The target is a bacterial anti-sigma factor antagonist: MQSLRRALGLPSVVGCRSVSLDVQTRQTEAGVTVVVPSGRLDVAGAPALKEAIGDAVKNGPPRLVIDLEGVSFVDSTGLGSVIAALKLVRGSRGDLRLAAPNQQVRVVLELTTLDRVFAYYPTVEDALTDF

The starting binder is an antibody Fv: VH: EVKLEESGGGLVQPGGSMKLSCATSGFTFSDYSMDWVRQSPEKGLEWVAEIENKLFDYATYYAESVKGRFTISRDDSKRRVYLQMNTLRAEDTGIYYCTGRFNSPDPLEYWGQGTLVTVSA VL: DVVMTQTPLSLPVSLGNQASISCRSSQSLYSGPGEYRLHWYLQKPGQSPKLLIYKASNRFSGVPDRFSGSGSGTDFTLKISRVEAEDLGVYFCSQSRNFLVTFGSGTKLEIK

The two are predicted to dock like this:
């Protein structure tokens, strides 16, 4: 993998290892923070998500959407970070909505019965409506 | 059969204290948030307090009118929820219902029969 | 706080006739496509309130199909297509959008 990355002009494995989950945030005109993780939501990615959610709650209204379109995989540790995000937002009397989960993520939510706990939506646009 | 049964109501002087208890059966208590709702002729139905389940670290929420005076708690091993009421006022008079909902944004699905609390000099 | 306003406060109706109860919220109760955190409860004489309709339009288990809920955003309606004597009582709407529960003042259904 490192030799292929070097041949393509990509960062070394060490550089790619610095972010296993890329998390971007934006704020809508209505004050909702949209958190956009990309990659794997597992033990390596969970801290980045937790930090982004913590910053969003600290620095703005506790109305958050997590856009899961770029999330390819969620394991039990990654799921724990999403649960922690919901706890933090509810502790600030806010709400957290999930958008665009792929089939693997939806199955994980269903098998754990967390589909009764989380509000999730086909698109970010749906999640933002009247939020 | 789902059953919620409140106890502990009665007559109390203003400034006094009272603890309500709710015994539950017939549902998976540990999966539910539990609430107290009161009813009076003057104010109708008024939500009082919520305690979430273990998933949410038993977080508690209170109506502004009772904050600092009332404490909700639960014992999952006994399937009970409690409401400790301190510094009681005449306006706290009413029927107190134990209620349950699966998730905080859900409707109050289960209701007990209520216990009367009268705060009178 | 989300204020819930019910009209009418008292609704006399003849048996077999339709009854319609209105509930308006001070904020949108939207919680997803086709989903609103607006609920209806019936308190029959001498009983505690019981869940009747949840999320604006879904009948709770055991509720007859003559009860129907509709509405969106901030305006909601409960209809009883043919009122029966067992439908007497006080109807409350309630919201749970922001997890704090607030109730309407109630509508007393009375038989003429």
């Amino acid at each position: 993998m490192q030799s292929l990355r070097r041949a393509l002009g990509l960062p070394s494995v060490v550089g790619c290892r610095s972010v296993s989950l890329d998390v971007q945030t934006r704020q809508t005109e209505a004050g909702v923070t949209v958190v956009v993780p990309s990659g794997r939501l597992d033990v390596a990615g969970a801290p980045a998500l937790k930090e982004a959610i913590g910053d969003a709650v600290k620095n703005g209204p506790p109305r958050l959407v997590i856009d899961l379109e770029g999330v390819s995989f969620v394991d039990s540790t990654g799921l724990g970070s999403v649960i922690a995000a919901l706890k933090l937002v509810r502790g600030s009397r806010g709400d957290l909505r999930l958008a665009a989960p792929n089939q693997q993520v939806r199955v994980v939510l269903e098998l754990t019965t967390l589909d009764r706990v989380f509000a999730y939506y086909p698109t970010v646009e749906d999640a933002l409506t009247d939020f | 059969e789902v059953k919620l049964e409140e106890s502990g109501g009665g007559l109390v002087q203003p400034g006094g204290s009272m603890k309500l208890s709710c015994a539950t059966s017939g549902f998976t208590f540990s999966d539910y948030s539990m609430d107290w709702v009161r009813q009076s002729p003057e104010k109708g139905l008024e939500w009082v307090a919520e305690i979430e389940n273990k998933l949410f670290d038993y977080a508690t929420y209170y109506a502004e009118s009772v904050k600092g005076r009332f404490t909700i708690s639960r014992d999952d091993s006994k399937r009970r929820v409690y409401l400790q009421m301190n510094t009681l006022r005449a306006e706290d008079t009413g029927i107190y219902y134990c209620t349950g909902r699966f998730n905080s944004p859900d409707p109050l699905e289960y209701w007990g029969q209520g216990t009367l609390v009268t705060v009178s000099a | 706080d989300v204020v819930m306003t019910q009209t009418p406060l008292s609704l006399p109706v003849s048996l077999g006739n339709q009854a319609s109860i209105s509930c308006r919220s001070s904020q949108s109760l939207y919680s997803g496509p086709g989903e609103y955190r607006l609920h209806w409860y019936l308190q029959k004489p001498g009983q505690s309130p019981k869940l009747l309709i949840y999320k604006a339009s879904n009948r709770f288990s055991g509720v007859p199909d003559r009860f129907s809920g509709s509405g969106s955003g901030t305006d909601f309606t409960l209809k009883i297509s043919r009122v029966e004597a067992e439908d007497l009582g006080v109807y409350f709407c309630s919201q749970s959008r922001n997890f704090l529960v607030t109730f309407g003042s109630g509508t007393k259904l009375e038989i003429k």

The site spans helical target residues such as I83, K87, R90, R116 and V117, strand residues D95 and R97, and loop residues including Y121 and D130. At the start, CDR-H2 and CDR-H3 of VH face the helices, while CDR-L1 of VL reaches the target's C-terminal end. Numbering is sequential along each chain. All structures here are predicted, and every binding outcome is computed from them rather than measured. Each candidate is compared with the template, the best design so far.

## Candidate 1: VL Y30->N

Q: VL Y30, in CDR-L1, rests against target T129 and D130. Is the binder worse after Y30->N than the starting template?

A: No, it is predicted to bind better, and it becomes the template. N30 lies against target D130 and hydrogen bonds to it, while VL S28 loses its bond to that residue. A small amide probably suits this acidic spot better than a bulky ring.

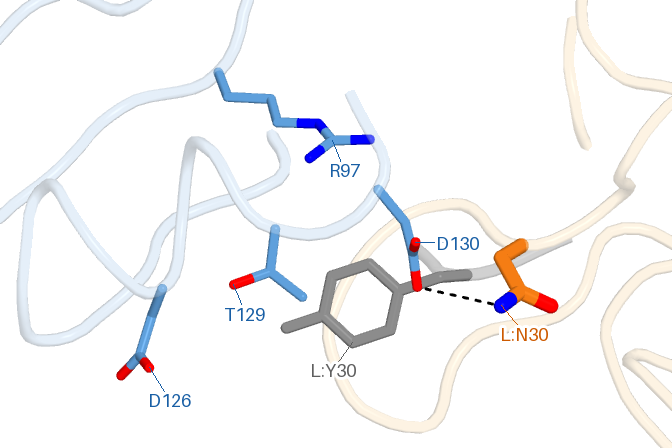
VL Y30->N near target R97, T129 and D130, with the old side chain gray, the new one orange and target residues blue. Here and below, any dashes link polar atoms that lie close in one sampled model; a bond that most other predictions lack is treated as absent in the text.

## Candidate 2: VH L55->I

Q: VH L55, in CDR-H2, packs against target I83. Is binding worse or better with L55->I?

A: Neither; predicted binding is about the same, so L55 stays. Isoleucine also meets I83, and its similar size and hydrophobicity seem to make up for the different branching.

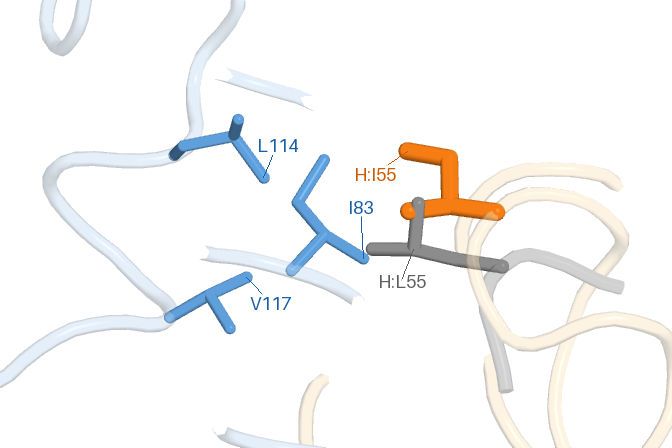
VH L55->I with target I83, L114 and V117.

## Candidate 3: VH L55->A

Q: Can you tell me whether binding gets worse or better when L55->A shortens that same VH contact with target I83?

A: Far worse, most likely. The model finds no reliable pose, so there are no new contacts to read. A methyl group may be too short to cover this hydrophobic patch.

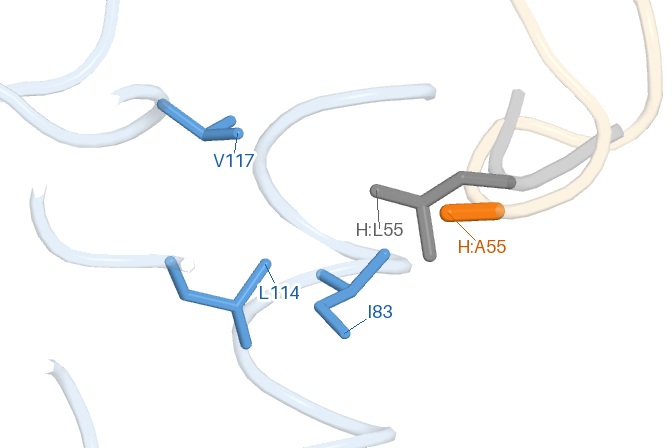
VH L55->A beside target I83, L114 and V117.

## Candidate 4: VL P33->A

Q: VL P33, in CDR-L1, lies against target Y121 and T129. Would P33->A make the binder better?

A: Probably not; it looks worse in the prediction. A33 only grazes target Y120. A few contacts form elsewhere, but VH N103 loses hydrogen bonds to target R90 and V117, and VL R37 loses its salt bridge to target D95. Proline may both supply a packing surface and hold the loop in shape.

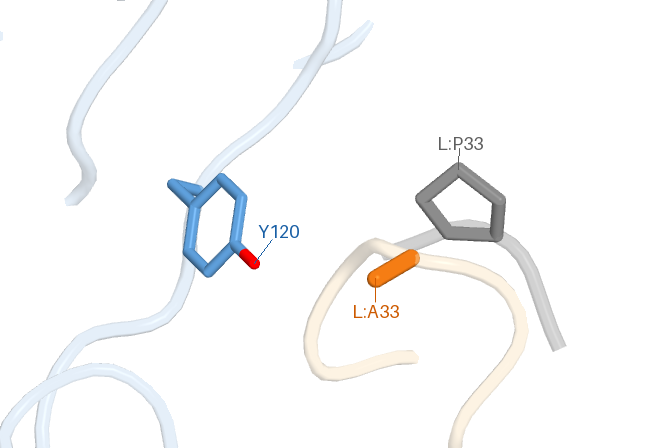
VL P33->A near target Y120, with the old binder laid onto the new pose.

## Candidate 5: VH L55->P

Q: Back at VH L55, which touches target I83, is the binder worse than the template after L55->P?

A: Yes, it is predicted to bind far worse, and no dependable pose emerges. Proline lacks leucine's reach and restricts the backbone, either of which could upset CDR-H2.

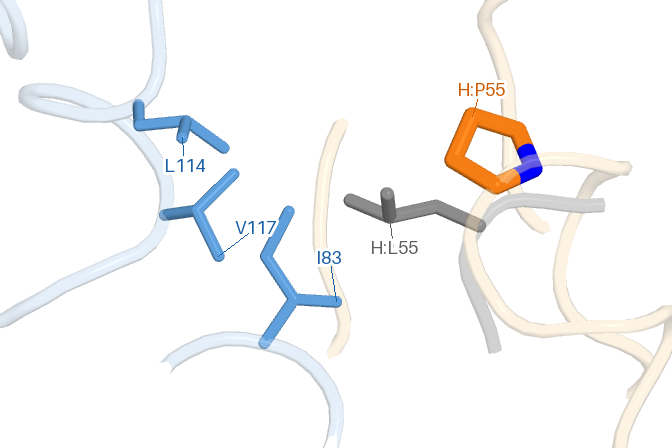
VH L55->P with target I83, L114 and V117.

## Candidate 6: VH F102->V

Q: VH F102, in CDR-H3, leans on target R116. Is binding worse or better with F102->V?

A: Worse, by the prediction. Valine still touches R116 and VH L55 picks up target L114, but the salt bridge from VL R37 to target D95 disappears. A broad aromatic face probably covers arginine better than a short, branched side chain.

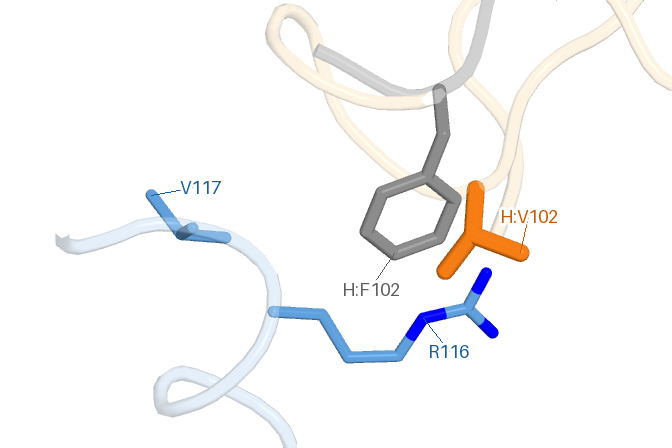
VH F102->V beside target R116 and V117.

## Candidate 7: VL N30->F

Q: The template's VL N30 touches and hydrogen bonds to target D130. Can you tell me which way binding moves with N30->F?

A: It most likely gets worse. F30 rests on target T129 and D130, as tyrosine did, and VL S28 regains its bond to D130. The ring cannot replace the amide's own hydrogen bond, which appears to be worth more.

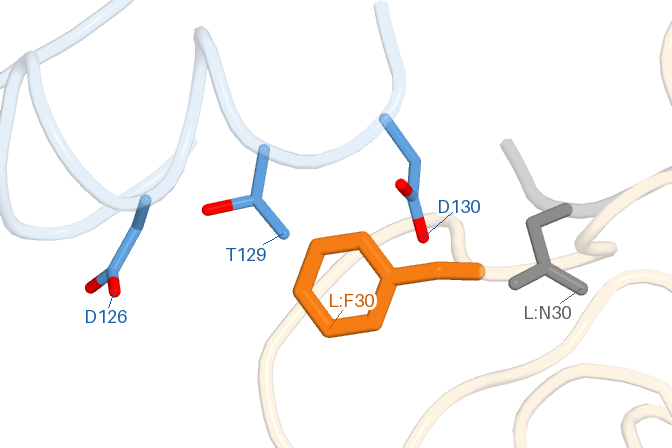
VL N30->F with target D126, T129 and D130.

## Candidate 8: VL G32->S

Q: VL G32, in CDR-L1, just brushes target R97, Y121, T129 and D130. Would G32->S improve the binder?

A: Probably not; modelled binding is worse. The backbone of S32 hydrogen bonds to target Y121, so the contacts do not explain the decline. The loop may need a backbone shape that comes easily only to glycine.

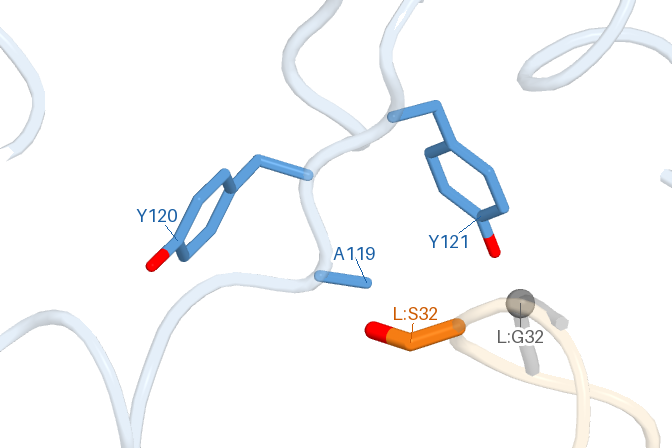
VL G32->S near target A119, Y120 and Y121, with the old binder laid onto the new pose.

## Candidate 9: VL G32->D

Q: Is the binder worse after G32->D, at the same VL glycine that skims target Y121 and D130?

A: Yes, far worse in the prediction, with no trustworthy pose. Besides losing glycine's flexibility, the loop may be bringing a negative charge too close to target D130.

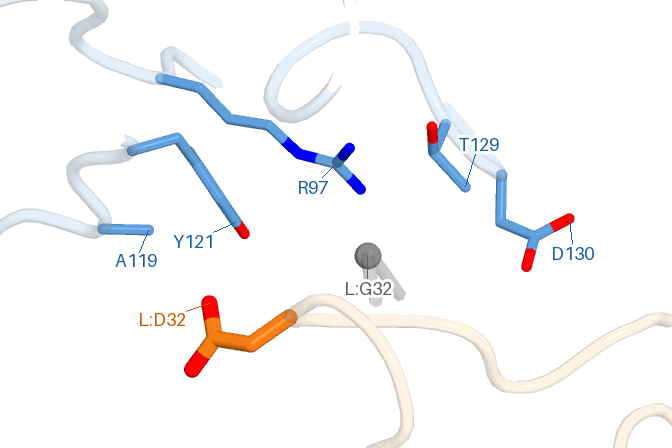
VL G32->D near target R97, Y121 and D130, with the variant laid onto the earlier design's pose.

## Candidate 10: VH P105->E

Q: VH P105, in CDR-H3, sits against target R90. Is binding worse or better with P105->E?

A: The model says worse. E105 lands near target D95, another negative charge, and VL R37 loses its salt bridge to D95. Repulsion plausibly outweighs the contacts gained by VH L55 and VL S31.

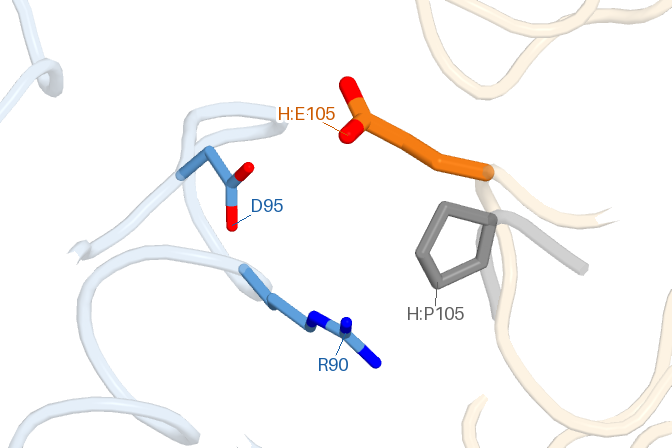
VH P105->E with target R90 and D95.

## Candidate 11: VL G32->N

Q: Can you tell me how binding changes when G32->N replaces VL G32 and its faint contacts around target Y121?

A: For the worse, most likely. N32 packs against target A119 and Y121 and hydrogen bonds to Y121. As with serine, added contacts do not bring a better prediction, which again points to loop geometry.

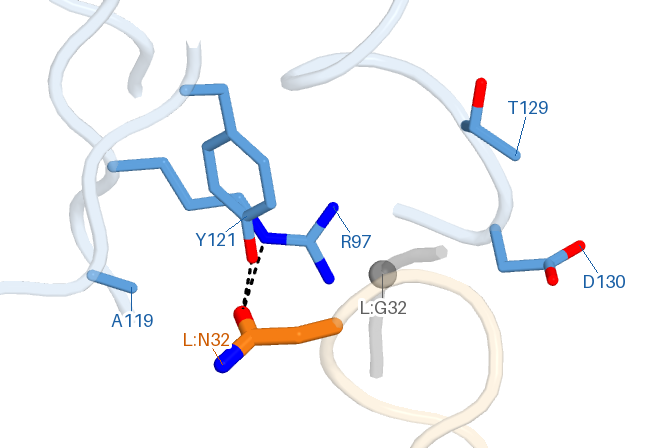
VL G32->N among target R97, A119, Y121 and D130.

## Candidate 12: VH L55->H

Q: Would L55->H, at the VH leucine resting on target I83, make the binder better?

A: Probably not; it is predicted to be worse. H55 hardly reaches I83, although VL F99 gains contact with target R90. A flat, polar ring seems a poor substitute where only leucine and isoleucine have served well.

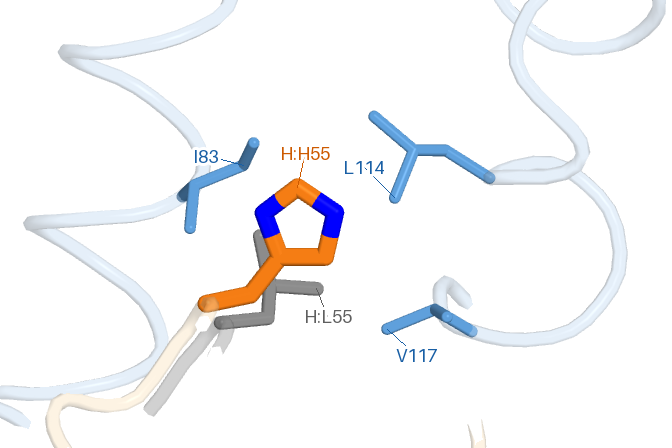
VH L55->H beside target I83, L114 and V117.

## Candidate 13: VL G32->I

Q: VL G32 still makes only glancing contact with target R97, Y121, T129 and D130. Is the binder worse after G32->I?

A: Yes, it is expected to bind far worse, and the model cannot place it with confidence. Bulky, beta-branched isoleucine probably crowds or strains the loop. Polar, charged and hydrophobic replacements have all fallen short of glycine.

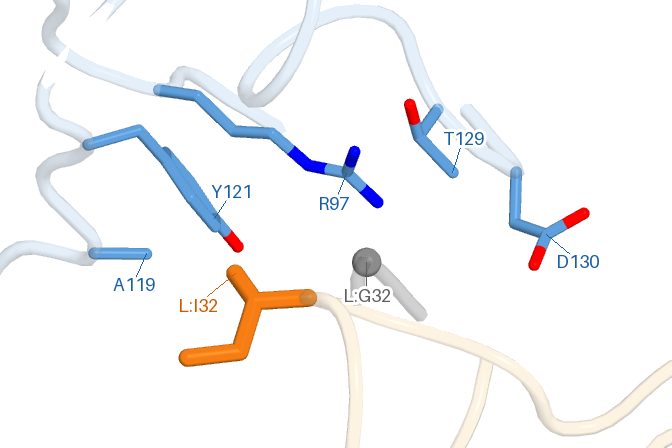
VL G32->I near target R97, Y121 and D130, with the variant laid onto the earlier design's pose.

## Candidate 14: VL N30->I

Q: VL N30 has its hydrogen bond to target D130. Is binding worse or better with N30->I?

A: Worse, as computed. I30 touches D130 but cannot bond to it through its side chain. Together with the two aromatic residues, this suggests that the position prefers something both compact and polar.

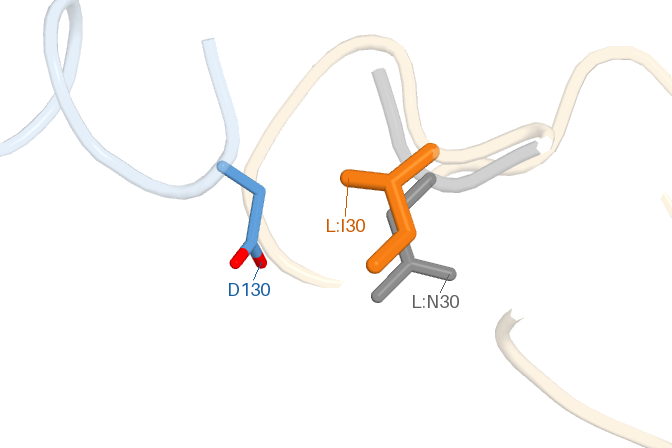
VL N30->I with target D130.

## Candidate 15: VH F56->M

Q: VH F56, in CDR-H2, packs against target L86, K87 and V117. Can you tell me whether F56->M makes binding worse or better?

A: Better, most likely, and this candidate becomes the template. M56 keeps L86 and K87 but leaves V117. The backbone of VH L55 gains a hydrogen bond to target K87, and VL F99 meets target R90. Flexible methionine may let its neighbors settle while keeping the contact hydrophobic.

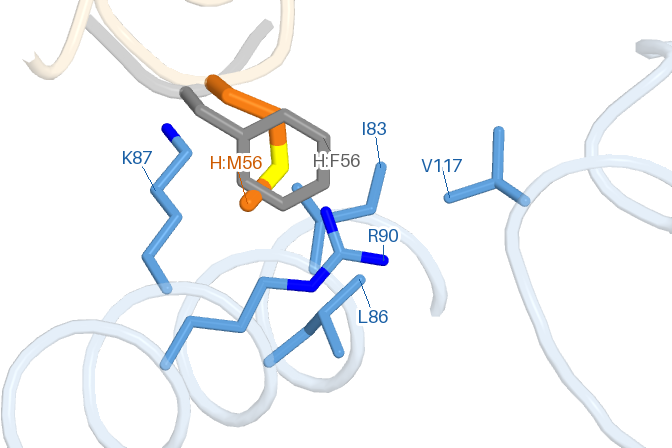
VH F56->M among target I83, L86, K87, R90 and V117.

## Candidate 16: VH P105->R

Q: In this template, VH P105 only grazes target R90. Would P105->R make the binder better?

A: Probably, yes; predicted binding is far better, and the mutation is kept. R105 hydrogen bonds to the backbone of target R116, V117 and F118 and rests on A119. The pose shifts: VH M56 trades target L86 for I83 and V117, VH A59 meets target K87, and VH L55 loses its bond to K87. Arginine's long reach and several donors probably suit these backbone carbonyls, to which glutamate cannot donate.

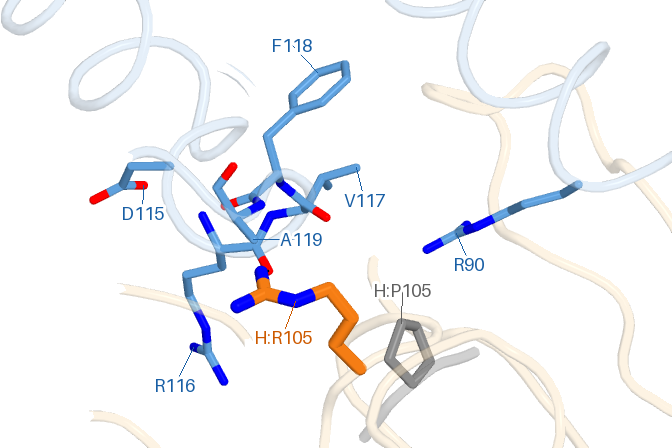
VH P105->R with target R90, R116, V117, F118 and A119.

## What this target wants

The best design carries VL Y30->N + VH F56->M + VH P105->R. It has a confidently modelled interface and is predicted to bind far better than the start.

Its sequence is: VH: EVKLEESGGGLVQPGGSMKLSCATSGFTFSDYSMDWVRQSPEKGLEWVAEIENKLMDYATYYAESVKGRFTISRDDSKRRVYLQMNTLRAEDTGIYYCTGRFNSRDPLEYWGQGTLVTVSA VL: DVVMTQTPLSLPVSLGNQASISCRSSQSLNSGPGEYRLHWYLQKPGQSPKLLIYKASNRFSGVPDRFSGSGSGTDFTLKISRVEAEDLGVYFCSQSRNFLVTFGSGTKLEIK

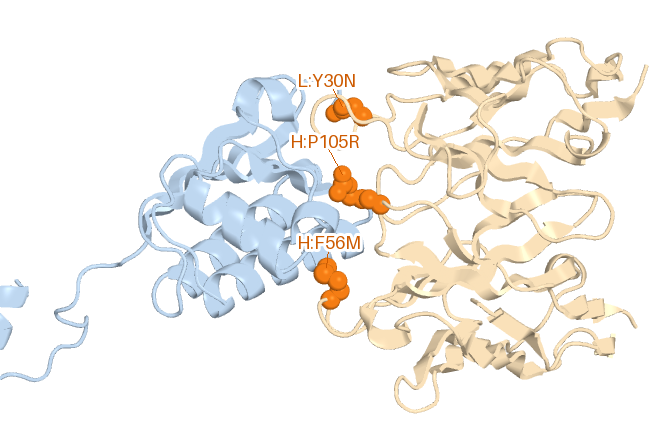
The whole final complex, with the target pale blue, the binder pale orange and the side chains that differ from the start as orange spheres.

The predictions favor arginine at VH 105, bonding to the target backbone from R116 to F118. For the hydrophobic patch of target I83, L114 and V117, they favor leucine or isoleucine at VH 55 and methionine at VH 56, with aromatic VH F102 nearby on target R116. In CDR-L1 they favor compact, polar N30, flexible G32 and rigid P33. All three meet target Y121 in the final pose, so N30's earlier bond to target D130 is not a fixed feature.

Acidic residues complete the modelled interface: VH E52, D57 and D106 pair with target R90, K87 and R116 respectively, and VH E64 and VL D1 with target R93. No candidate mutates these, so their individual worth is untested.

The predictions argue against alanine, proline or histidine at VH 55, valine at VH 102, and glutamate at VH 105, near target D95. In VL, they argue against aromatic or greasy side chains at 30, alanine at 33, and every side chain tried at 32, even those that add contacts.